Mutating a nanobody against the nucleoid-associated protein CMP77_07365

An acidic protein surface is a difficult thing to cover, because carboxylates and amides give up water when buried and need other partners in exchange. The site here, on the nucleoid-associated protein CMP77_07365 from Flavobacterium sp., mixes such groups with a few hydrophobic side chains on a helical face and its neighboring loops. The binder is a nanobody (VHH). The effect of each mutation is inferred from a model, so structures and outcomes alike are computed rather than measured.

The target sequence, possibly one domain of the protein, is MFGDIMGMMGKIKETQQKIEETKKRLDTVLVDEQSNDGLLKITLTANRQVKAITVDDSLLEDKEQLEDYLIMVMNKALDKASAVNEAELGAVAKEGMPNIPGLDMFS

The starting nanobody is QVQLQESGGGLVQAGGSLRLSCAASGSFTSIRGMGWYRQAPGKQRELVAHSFSSGRTYYADSVKGRFTISRDNAKNTVYLQMNSLKPEDTAVYYCNALVRLRDGYLEEYWGQGTQVTVSS

Predicted complex (target, then binder):
């Protein structure tokens, strides 16, 4: 009884450490998005930090088009980065708690 | 809610012409841009031509001098005049629009596509 509880608490602590390590690793995981015509490209980390923005020279001739494209592509990129972030952290949390009642129903 | 309806596709002999139309309808404040994309079997969707609210136009290199995009802003309609058609132009052609909705958000809409087949 006590050995089972101490083993479970050790697993929970180990899982918390893996989650923190994964959060740090996600700074190196990149996601890319672009406008449908390829004129604007944005790269984010999976922690939603902007790494690069590439603007085709043709967009510099139309300020309103550039602003519209920035809004559209950035929002798409943020959604993609958030999805990767949540999937990666969720997988680590689920892996670390396999003996929790009810958890098996998700596999 | 915005809907895009394409028309004008079909079968044509090489060297012939077609004119595509795409009408936007629904609830929106403004259309920021409209354009045409195409997808041939086994290929990625590619830009063909785009018309921006500023009046600027853009054409893919493969269609320059043969295709002309134009708009009728009163009808919220974009046209693609396709001349000197080649078998390589065979694809499903999709209308695309970037639209400002009444709540202020920008949203992108696609039509269902219209088939263009150019026989040799």
């Amino acid at each position: 009884m006590f050995g089972d509880i101490m083993g479970m608490m050790g697993k929970i602590k180990e899982t918390q450490q893996k989650i923190e390590e994964t959060k740090k690793r996600l700074d190196t995981v990149l996601v890319d998005e672009q406008s449908n015509d390829g004129l604007l490209k944005i790269t984010l980390t999976a922690n939603r930090q902007v790494k690069a923005i590439t603007v085709d020279d043709s967009l510099l001739e139309d300020k309103e088009q550039l602003e519209d494209y920035l809004i559209m592509v950035m929002n798409k990129a943020l959604d993609k980065a958030s999805a990767v972030n949540e999937a990666e952290l969720g997988a680590v949390a689920k892996e670390g708690m396999p003996n929790i009642p009810g958890l098996d129903m998700f596999s | 809610q915005v809907q895009l309806q394409e028309s004008g596709g079909g079968l044509v002999q090489a060297g012939g012409s077609l004119r595509l139309s795409c009408a936007a309808s629904g609830s929106f404040t403004s259309i920021r841009g409209m354009g045409w994309y195409r997808q041939a079997p086994g290929k990625q969707r590619e830009l063909v031509a785009h018309s921006f609210s500023s009046g600027r136009t853009y054409y893919a290199d493969s269609v320059k001098g043969r295709f002309t995009i134009s708009r009728d802003n009163a009808k919220n309609t974009v046209y693609l005049q396709m001349n000197s058609l080649k078998p390589e132009d065979t694809a499903v052609y999709y209308c695309n629009a970037l639209v400002r909705l009444r709540d202020g958000y920008l949203e992108e809409y696609w039509g269902q596509g219209t088939q263009v087949t150019v026989s040799s």

Numbering runs sequentially along each chain and follows no antibody scheme. At the start, the binder's CDR1 and CDR2 face the target from Ser58 to Asp68, CDR3 lies across target Asp68 to Met72, and the framework meets the loop carrying target Asn36 and Asp37. Each variant is made from the running best and compared with it.

R32N/R56L is computed to be strongly unfavorable. In the starting design, the binder's Arg32 in CDR1 forms salt bridges with target Glu64 and Asp68, while its Arg56 in CDR2 pairs with Glu61, lies against Asp62, and hydrogen bonds to Gln65 and the Ser58 backbone. The variant has no reliable placement on the target. Removing positive charge opposite so many carboxylates is a plausible cause, though the two mutations cannot be separated.

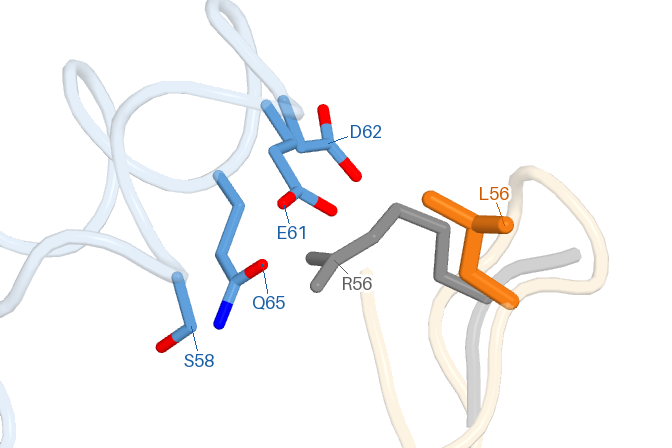
R56L laid onto the earlier pose near target Ser58, Glu61, Asp62 and Gln65, with the old side chain gray, the new one orange and target residues blue. Here and below, any dashes link polar atoms that lie close in one sampled model; only those that persist from model to model count as bonds in the text.

With E107D, the nanobody is less likely to bind, by the model. Its Glu107 in CDR3 has no persistent contact with the target, and aspartate keeps the charge while shortening the side chain by one carbon. Even so, the pose becomes uncertain, a result the contacts do not explain.

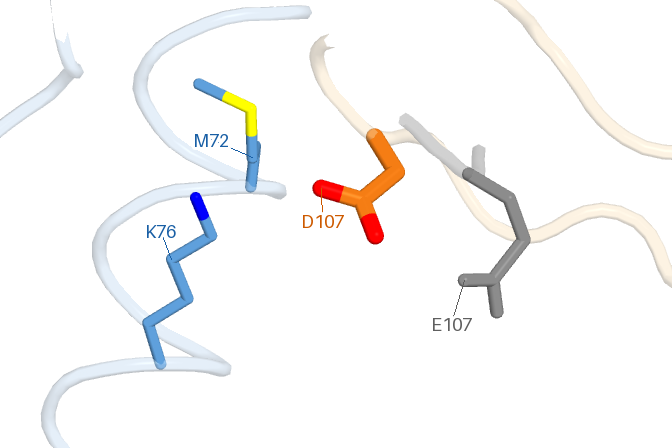
E107D with target Met72 and Lys76.

R32S/L106H makes binding much less likely in the model. Serine cannot replace the binder's Arg32 salt bridges, and histidine puts a polar ring where Leu106 of CDR3 rests against target Asp68 and Ile71. No dependable pose emerges, and either change, or both, could be responsible.

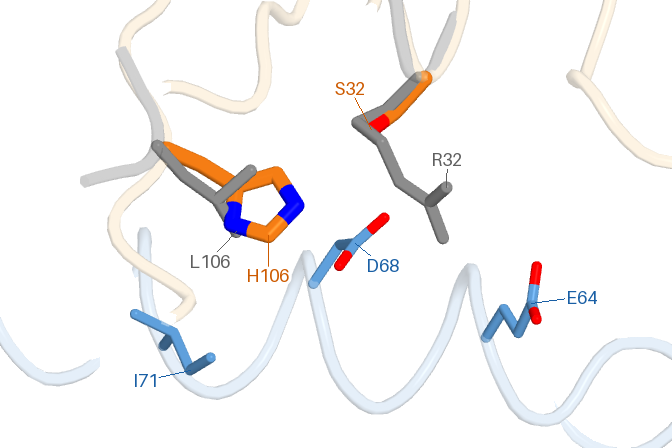
R32S/L106H laid onto the earlier pose, with target Glu64, Asp68 and Ile71.

The pair R32H/S54A is computed to be unfavorable. Histidine is shorter than arginine and mostly neutral, so it is probably a poor partner for target Glu64 and Asp68. Alanine lacks the hydroxyl through which the binder's Ser54 in CDR2 hydrogen bonds to target Asp62. The model cannot place this variant with confidence.

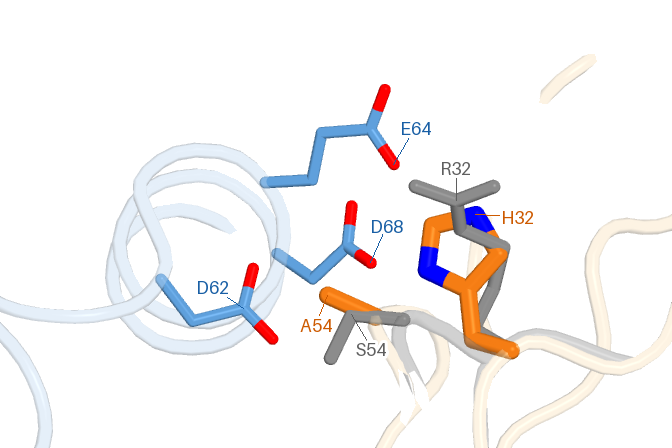
R32H/S54A laid onto the earlier pose, with target Asp62, Glu64 and Asp68.

On its own, F52L is computed to be highly unfavorable. The binder's Phe52 in CDR2 lies against target Gln65, and with leucine there the complex has no well-defined arrangement. Since leucine is also hydrophobic, the result suggests that the size or flat face of the ring matters.

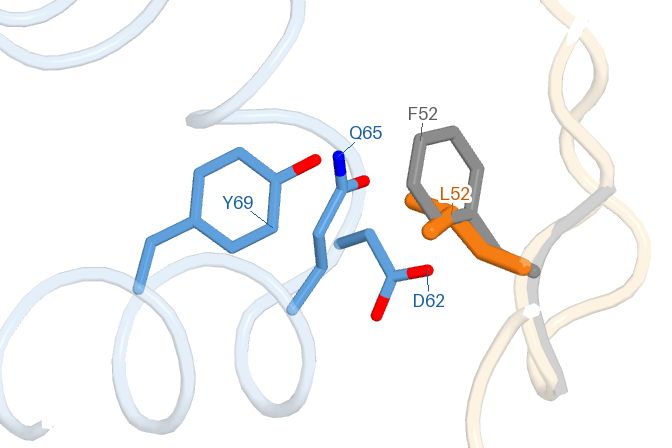
F52L laid onto the earlier pose, with target Asp62, Gln65 and Tyr69.

F52Q/R56I is far less likely to bind, by the model. Glutamine replaces the ring beside target Gln65 with a flexible amide, and isoleucine offers neither the charge nor the hydrogen bonds that the binder's Arg56 presents around target Glu61. Both losses may contribute to the lack of a settled pose.

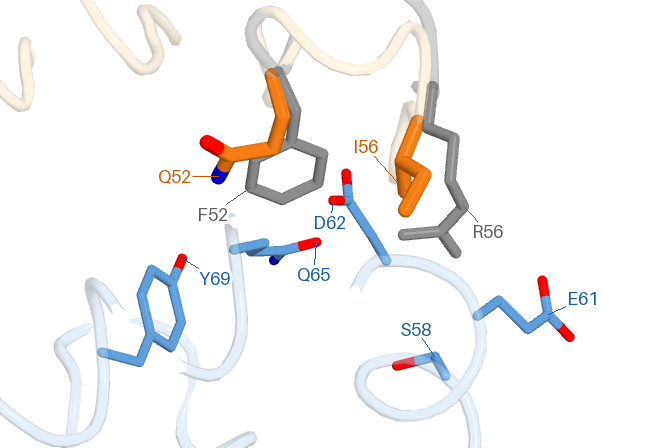
F52Q/R56I laid onto the earlier pose, with target Ser58, Glu61, Asp62, Gln65 and Tyr69.

For R32N/L106W, the computed effect is strongly unfavorable. Asparagine removes the charge facing target Glu64 and Asp68, and tryptophan brings much more bulk to the spot beside Asp68 and Ile71. The placement is unreliable, so whether the indole itself would fit remains open.

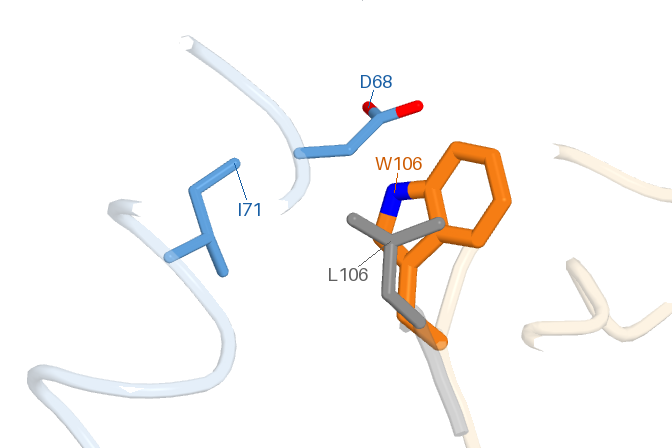
L106W laid onto the earlier pose, with target Asp68 and Ile71.

R56K is computed to be favorable. The binder's lysine keeps the salt bridge to target Glu61 and hydrogen bonds to that residue's backbone, giving up arginine's contacts with Ser58, Asp62 and Gln65. Elsewhere, the backbone of binder Ser53 bonds to target Gln65, binder Tyr37 bonds to the backbone of target Asp37, and binder Tyr58 touches target Leu39. A smaller cationic group may let CDR2 settle differently while still pairing with Glu61, which leucine and isoleucine could not do. This variant becomes the running best.

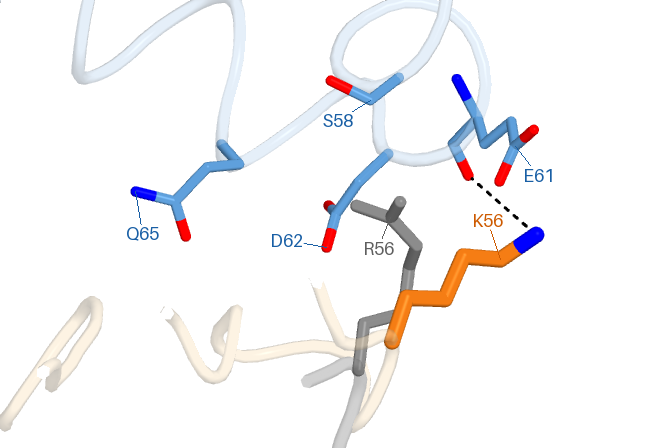
R56K with target Ser58, Glu61, Asp62 and Gln65.

Adding L106R leaves the nanobody less likely to bind, by the model. Arginine retains leucine's contacts with target Asp68 and Ile71 and adds a salt bridge to Asp68, but the newly gained contacts of binder Tyr37 and Tyr58 disappear. In this background, the local gain may be outweighed by poorer seating elsewhere.

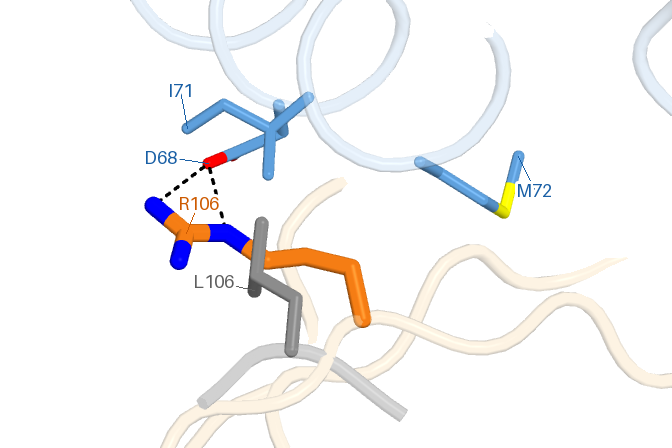
L106R with target Asp68, Ile71 and Met72.

R32Y/F52M proves highly unfavorable in the calculation, and the pose is unresolved. In the running best, the binder's Phe52 nestles among target Leu39, Leu59, Asp62 and Gln65, a space that flexible methionine may fill less well. Tyrosine, meanwhile, cannot form the salt bridges of binder Arg32. Their separate costs are unknown.

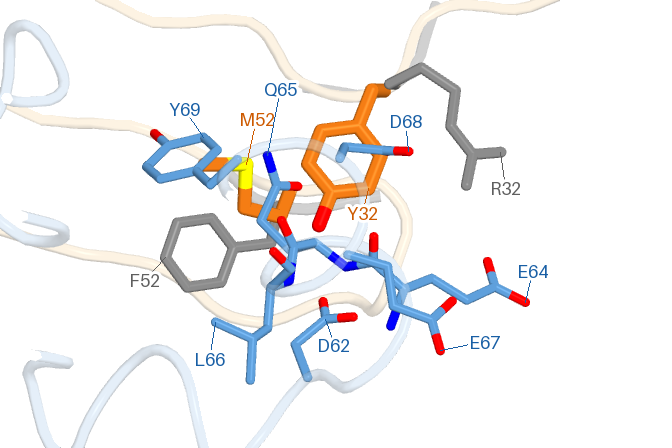
R32Y/F52M laid onto the earlier pose, with target Asp62 and Glu64 through Tyr69.

E107D/E108D makes the nanobody more likely to bind, by the model. In CDR3, Asp107 forms a salt bridge with target Lys76, where glutamate had no steady partner. Binder Glu108 touched target Asn36 and Met72; Asp108 keeps both and also meets Ser35 and the backbones of Asn36 and Asp37, despite the nearby like charge of Asp37. Framework contacts with this loop rearrange too. Because E107D alone was unfavorable in the starting design, the gain may depend on shortening both side chains, but E108D is not tested alone and R56K is now present. Both mutations are carried forward.

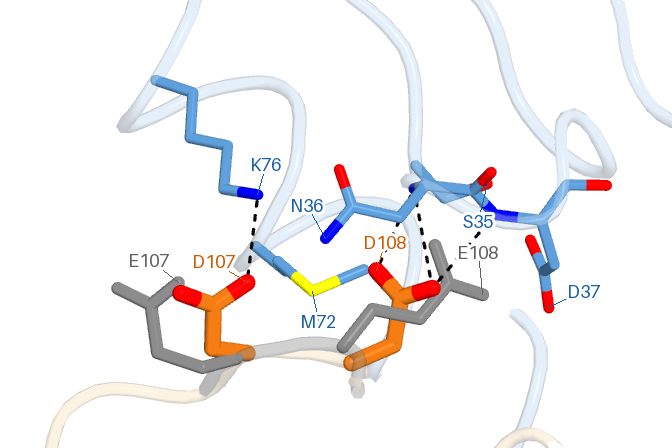
E107D/E108D, with the old binder laid onto the new pose, near target Ser35, Asn36, Asp37, Met72 and Lys76.

The model finds Y58G unfavorable. The binder's Tyr58 in CDR2 now rests on the target's Ser58, and glycine leaves that contact empty. Binder His50 and Ser53 gain hydrogen bonds to target Gln65, but Asp108 loses part of its hold on the target loop. Removing the side chain may loosen CDR2 and shift the whole interface.

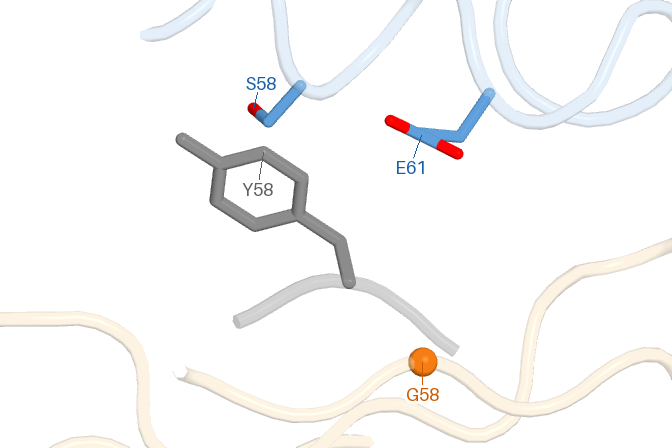
Y58G with target Ser58 and Glu61.

Together, S53R/L106R are computed to be favorable. The binder's Ser53 in CDR2 offered only a backbone hydrogen bond to target Gln65; Arg53 keeps it and adds salt bridges to Asp62 and Glu64. Arg106 covers target Asp68, Ile71 and Met72 as leucine did, while also pairing with Asp68. Both plausibly suit the acidic surface. L106R was unfavorable earlier, which makes Arg53 a tempting explanation, but the neighboring CDR3 residues have since changed and S53R is not isolated. The pair joins the running best.

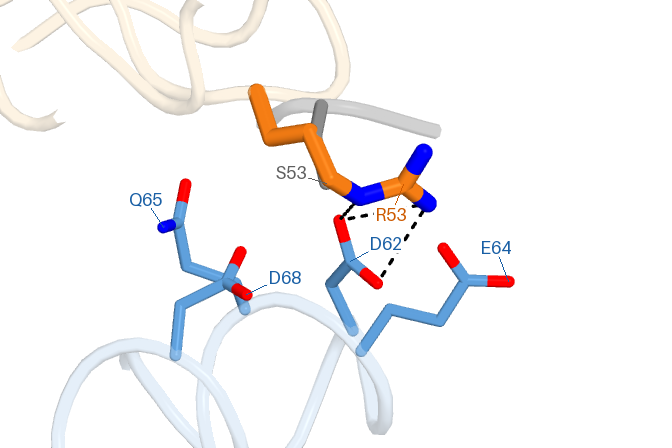
S53R with target Asp62, Glu64, Gln65 and Asp68.

S30D lowers the modelled likelihood of binding. Neither serine nor aspartate at this CDR1 position makes lasting contact with the target, so the contacts offer no explanation. Added negative charge near an acidic site is only a possible cause.

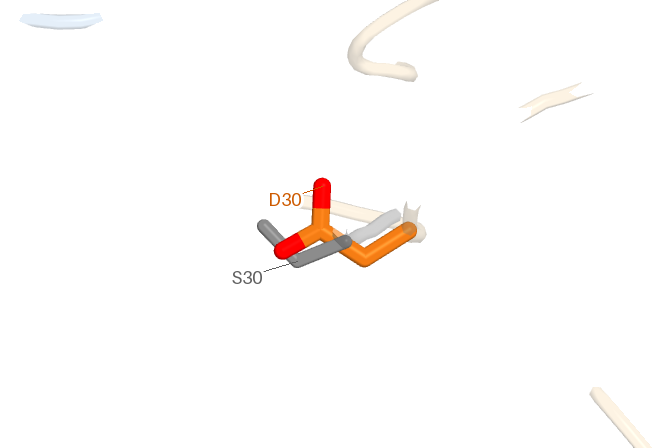
S30D, with no target residue close enough to be drawn.

Y58R is computed to be about neutral. The binder's Tyr58 has no persistent target contact in the current pose. Arginine reaches target Leu39, while framework Leu47 loses touch with target Asp37. Taken with the glycine result, this suggests that a large side chain is useful here but need not be aromatic.

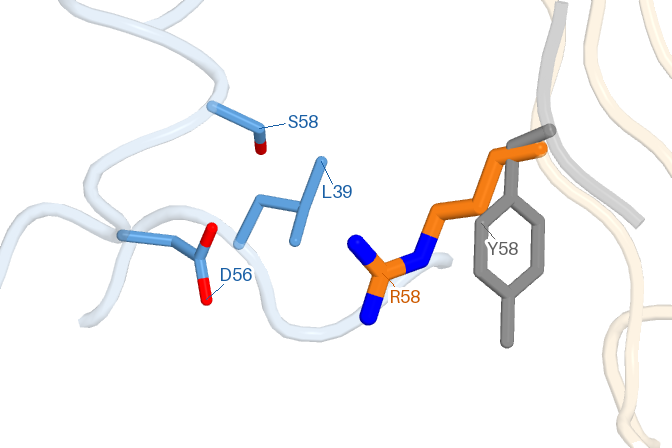
Y58R with target Leu39, Asp56 and Ser58.

With G33Q/Y58R, the predicted likelihood of binding is essentially unchanged. In CDR1, where glycine made no steady contact, Gln33 hydrogen bonds to target Tyr69. Binder Arg58 now pairs with target Asp56 and bonds to Ser58, and binder His50 meets target Asp37 as Leu47 leaves it. These exposed polar contacts may only repay the cost of displacing water. The running best stays as it is.

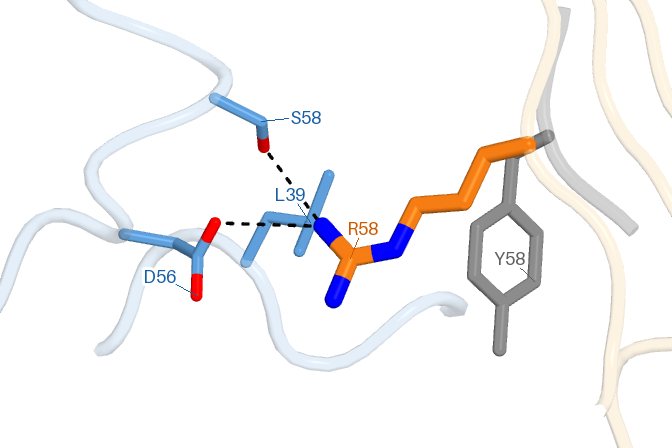
Y58R with target Leu39, Asp56 and Ser58.

S30D/G33Q also comes out roughly neutral in the model. Binder Asp30 stays clear of the target, while Gln33 hydrogen bonds to target Gln65 and Tyr69. Binder His50 gains hydrogen bonds, but Arg53 loses its salt bridge to target Asp62 and the Arg32 backbone lets go of Gln65. Since S30D alone was unfavorable, Gln33 appears to offset it, without improving on the running best. Neither mutation is kept.

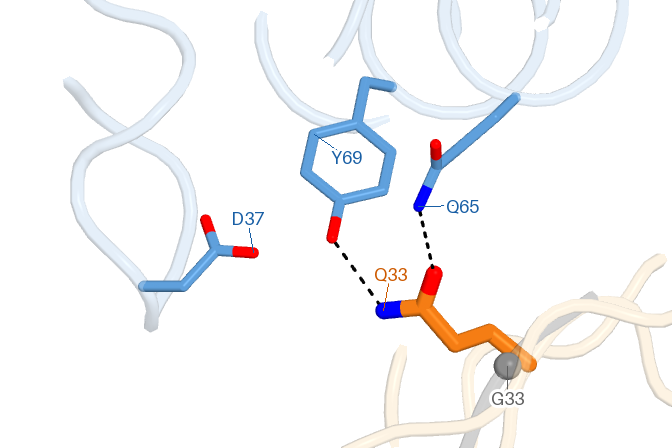
G33Q with target Asp37, Gln65 and Tyr69.

R32K/L98A is much less likely to bind, by the model, and yields no trustworthy pose. Lysine keeps the charge of binder Arg32 but lacks the broad guanidinium that spans target Glu64 and Asp68. Alanine removes most of the side chain with which Leu98 in CDR3 covers target Tyr69 and Met72. Either could be costly, so this does not establish that lysine alone is unsuitable.

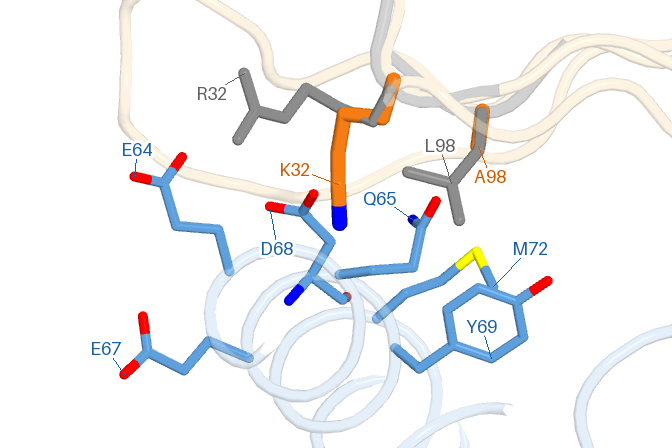
R32K/L98A laid onto the earlier pose, with target Glu64, Gln65, Glu67, Asp68, Tyr69 and Met72.

The best design overall carries S53R/R56K/L106R/E107D/E108D. It is computed to be far more favorable than the start, although its predicted interface is only moderately confident.

Its sequence is QVQLQESGGGLVQAGGSLRLSCAASGSFTSIRGMGWYRQAPGKQRELVAHSFRSGKTYYADSVKGRFTISRDNAKNTVYLQMNSLKPEDTAVYYCNALVRLRDGYRDDYWGQGTQVTVSS

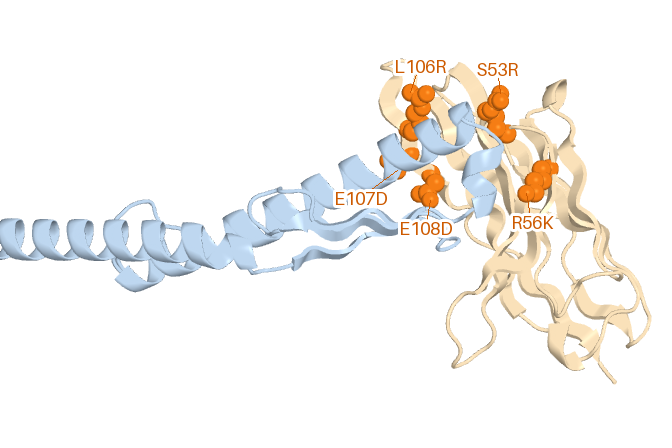
The whole final complex, with the target pale blue, the binder pale orange and the side chains that differ from the start as orange spheres.

Against this target, the predictions favor long, positively charged side chains along the acidic stretch: binder Arg32 facing target Glu64 and Asp68, Arg53 facing Asp62 and Glu64, and Lys56 facing Glu61. Arg106 beside target Asp68 is favored only in the combination that includes Arg53. Between these charges, the predictions favor aromatic Phe52 against target Leu39 and Gln65, and hydrophobic Leu98 over target Tyr69 and Met72. Toward target Lys76 and Asn36 the preferred charge reverses, with the short acids Asp107 and Asp108 taken together, while framework Tyr37, Leu47 and Trp110 cover the target's Asn36 and Asp37.

The predictions argue against replacing binder Phe52, putting glycine at 58, or introducing aspartate alone at 30. Every variant that loses Arg32, trims Leu98 or makes position 56 hydrophobic also fares poorly, though always with a second mutation present. Extra polar contacts from positions 33 and 58 bring no net predicted gain, so a new hydrogen bond or salt bridge is best weighed against what the rest of the interface gives up.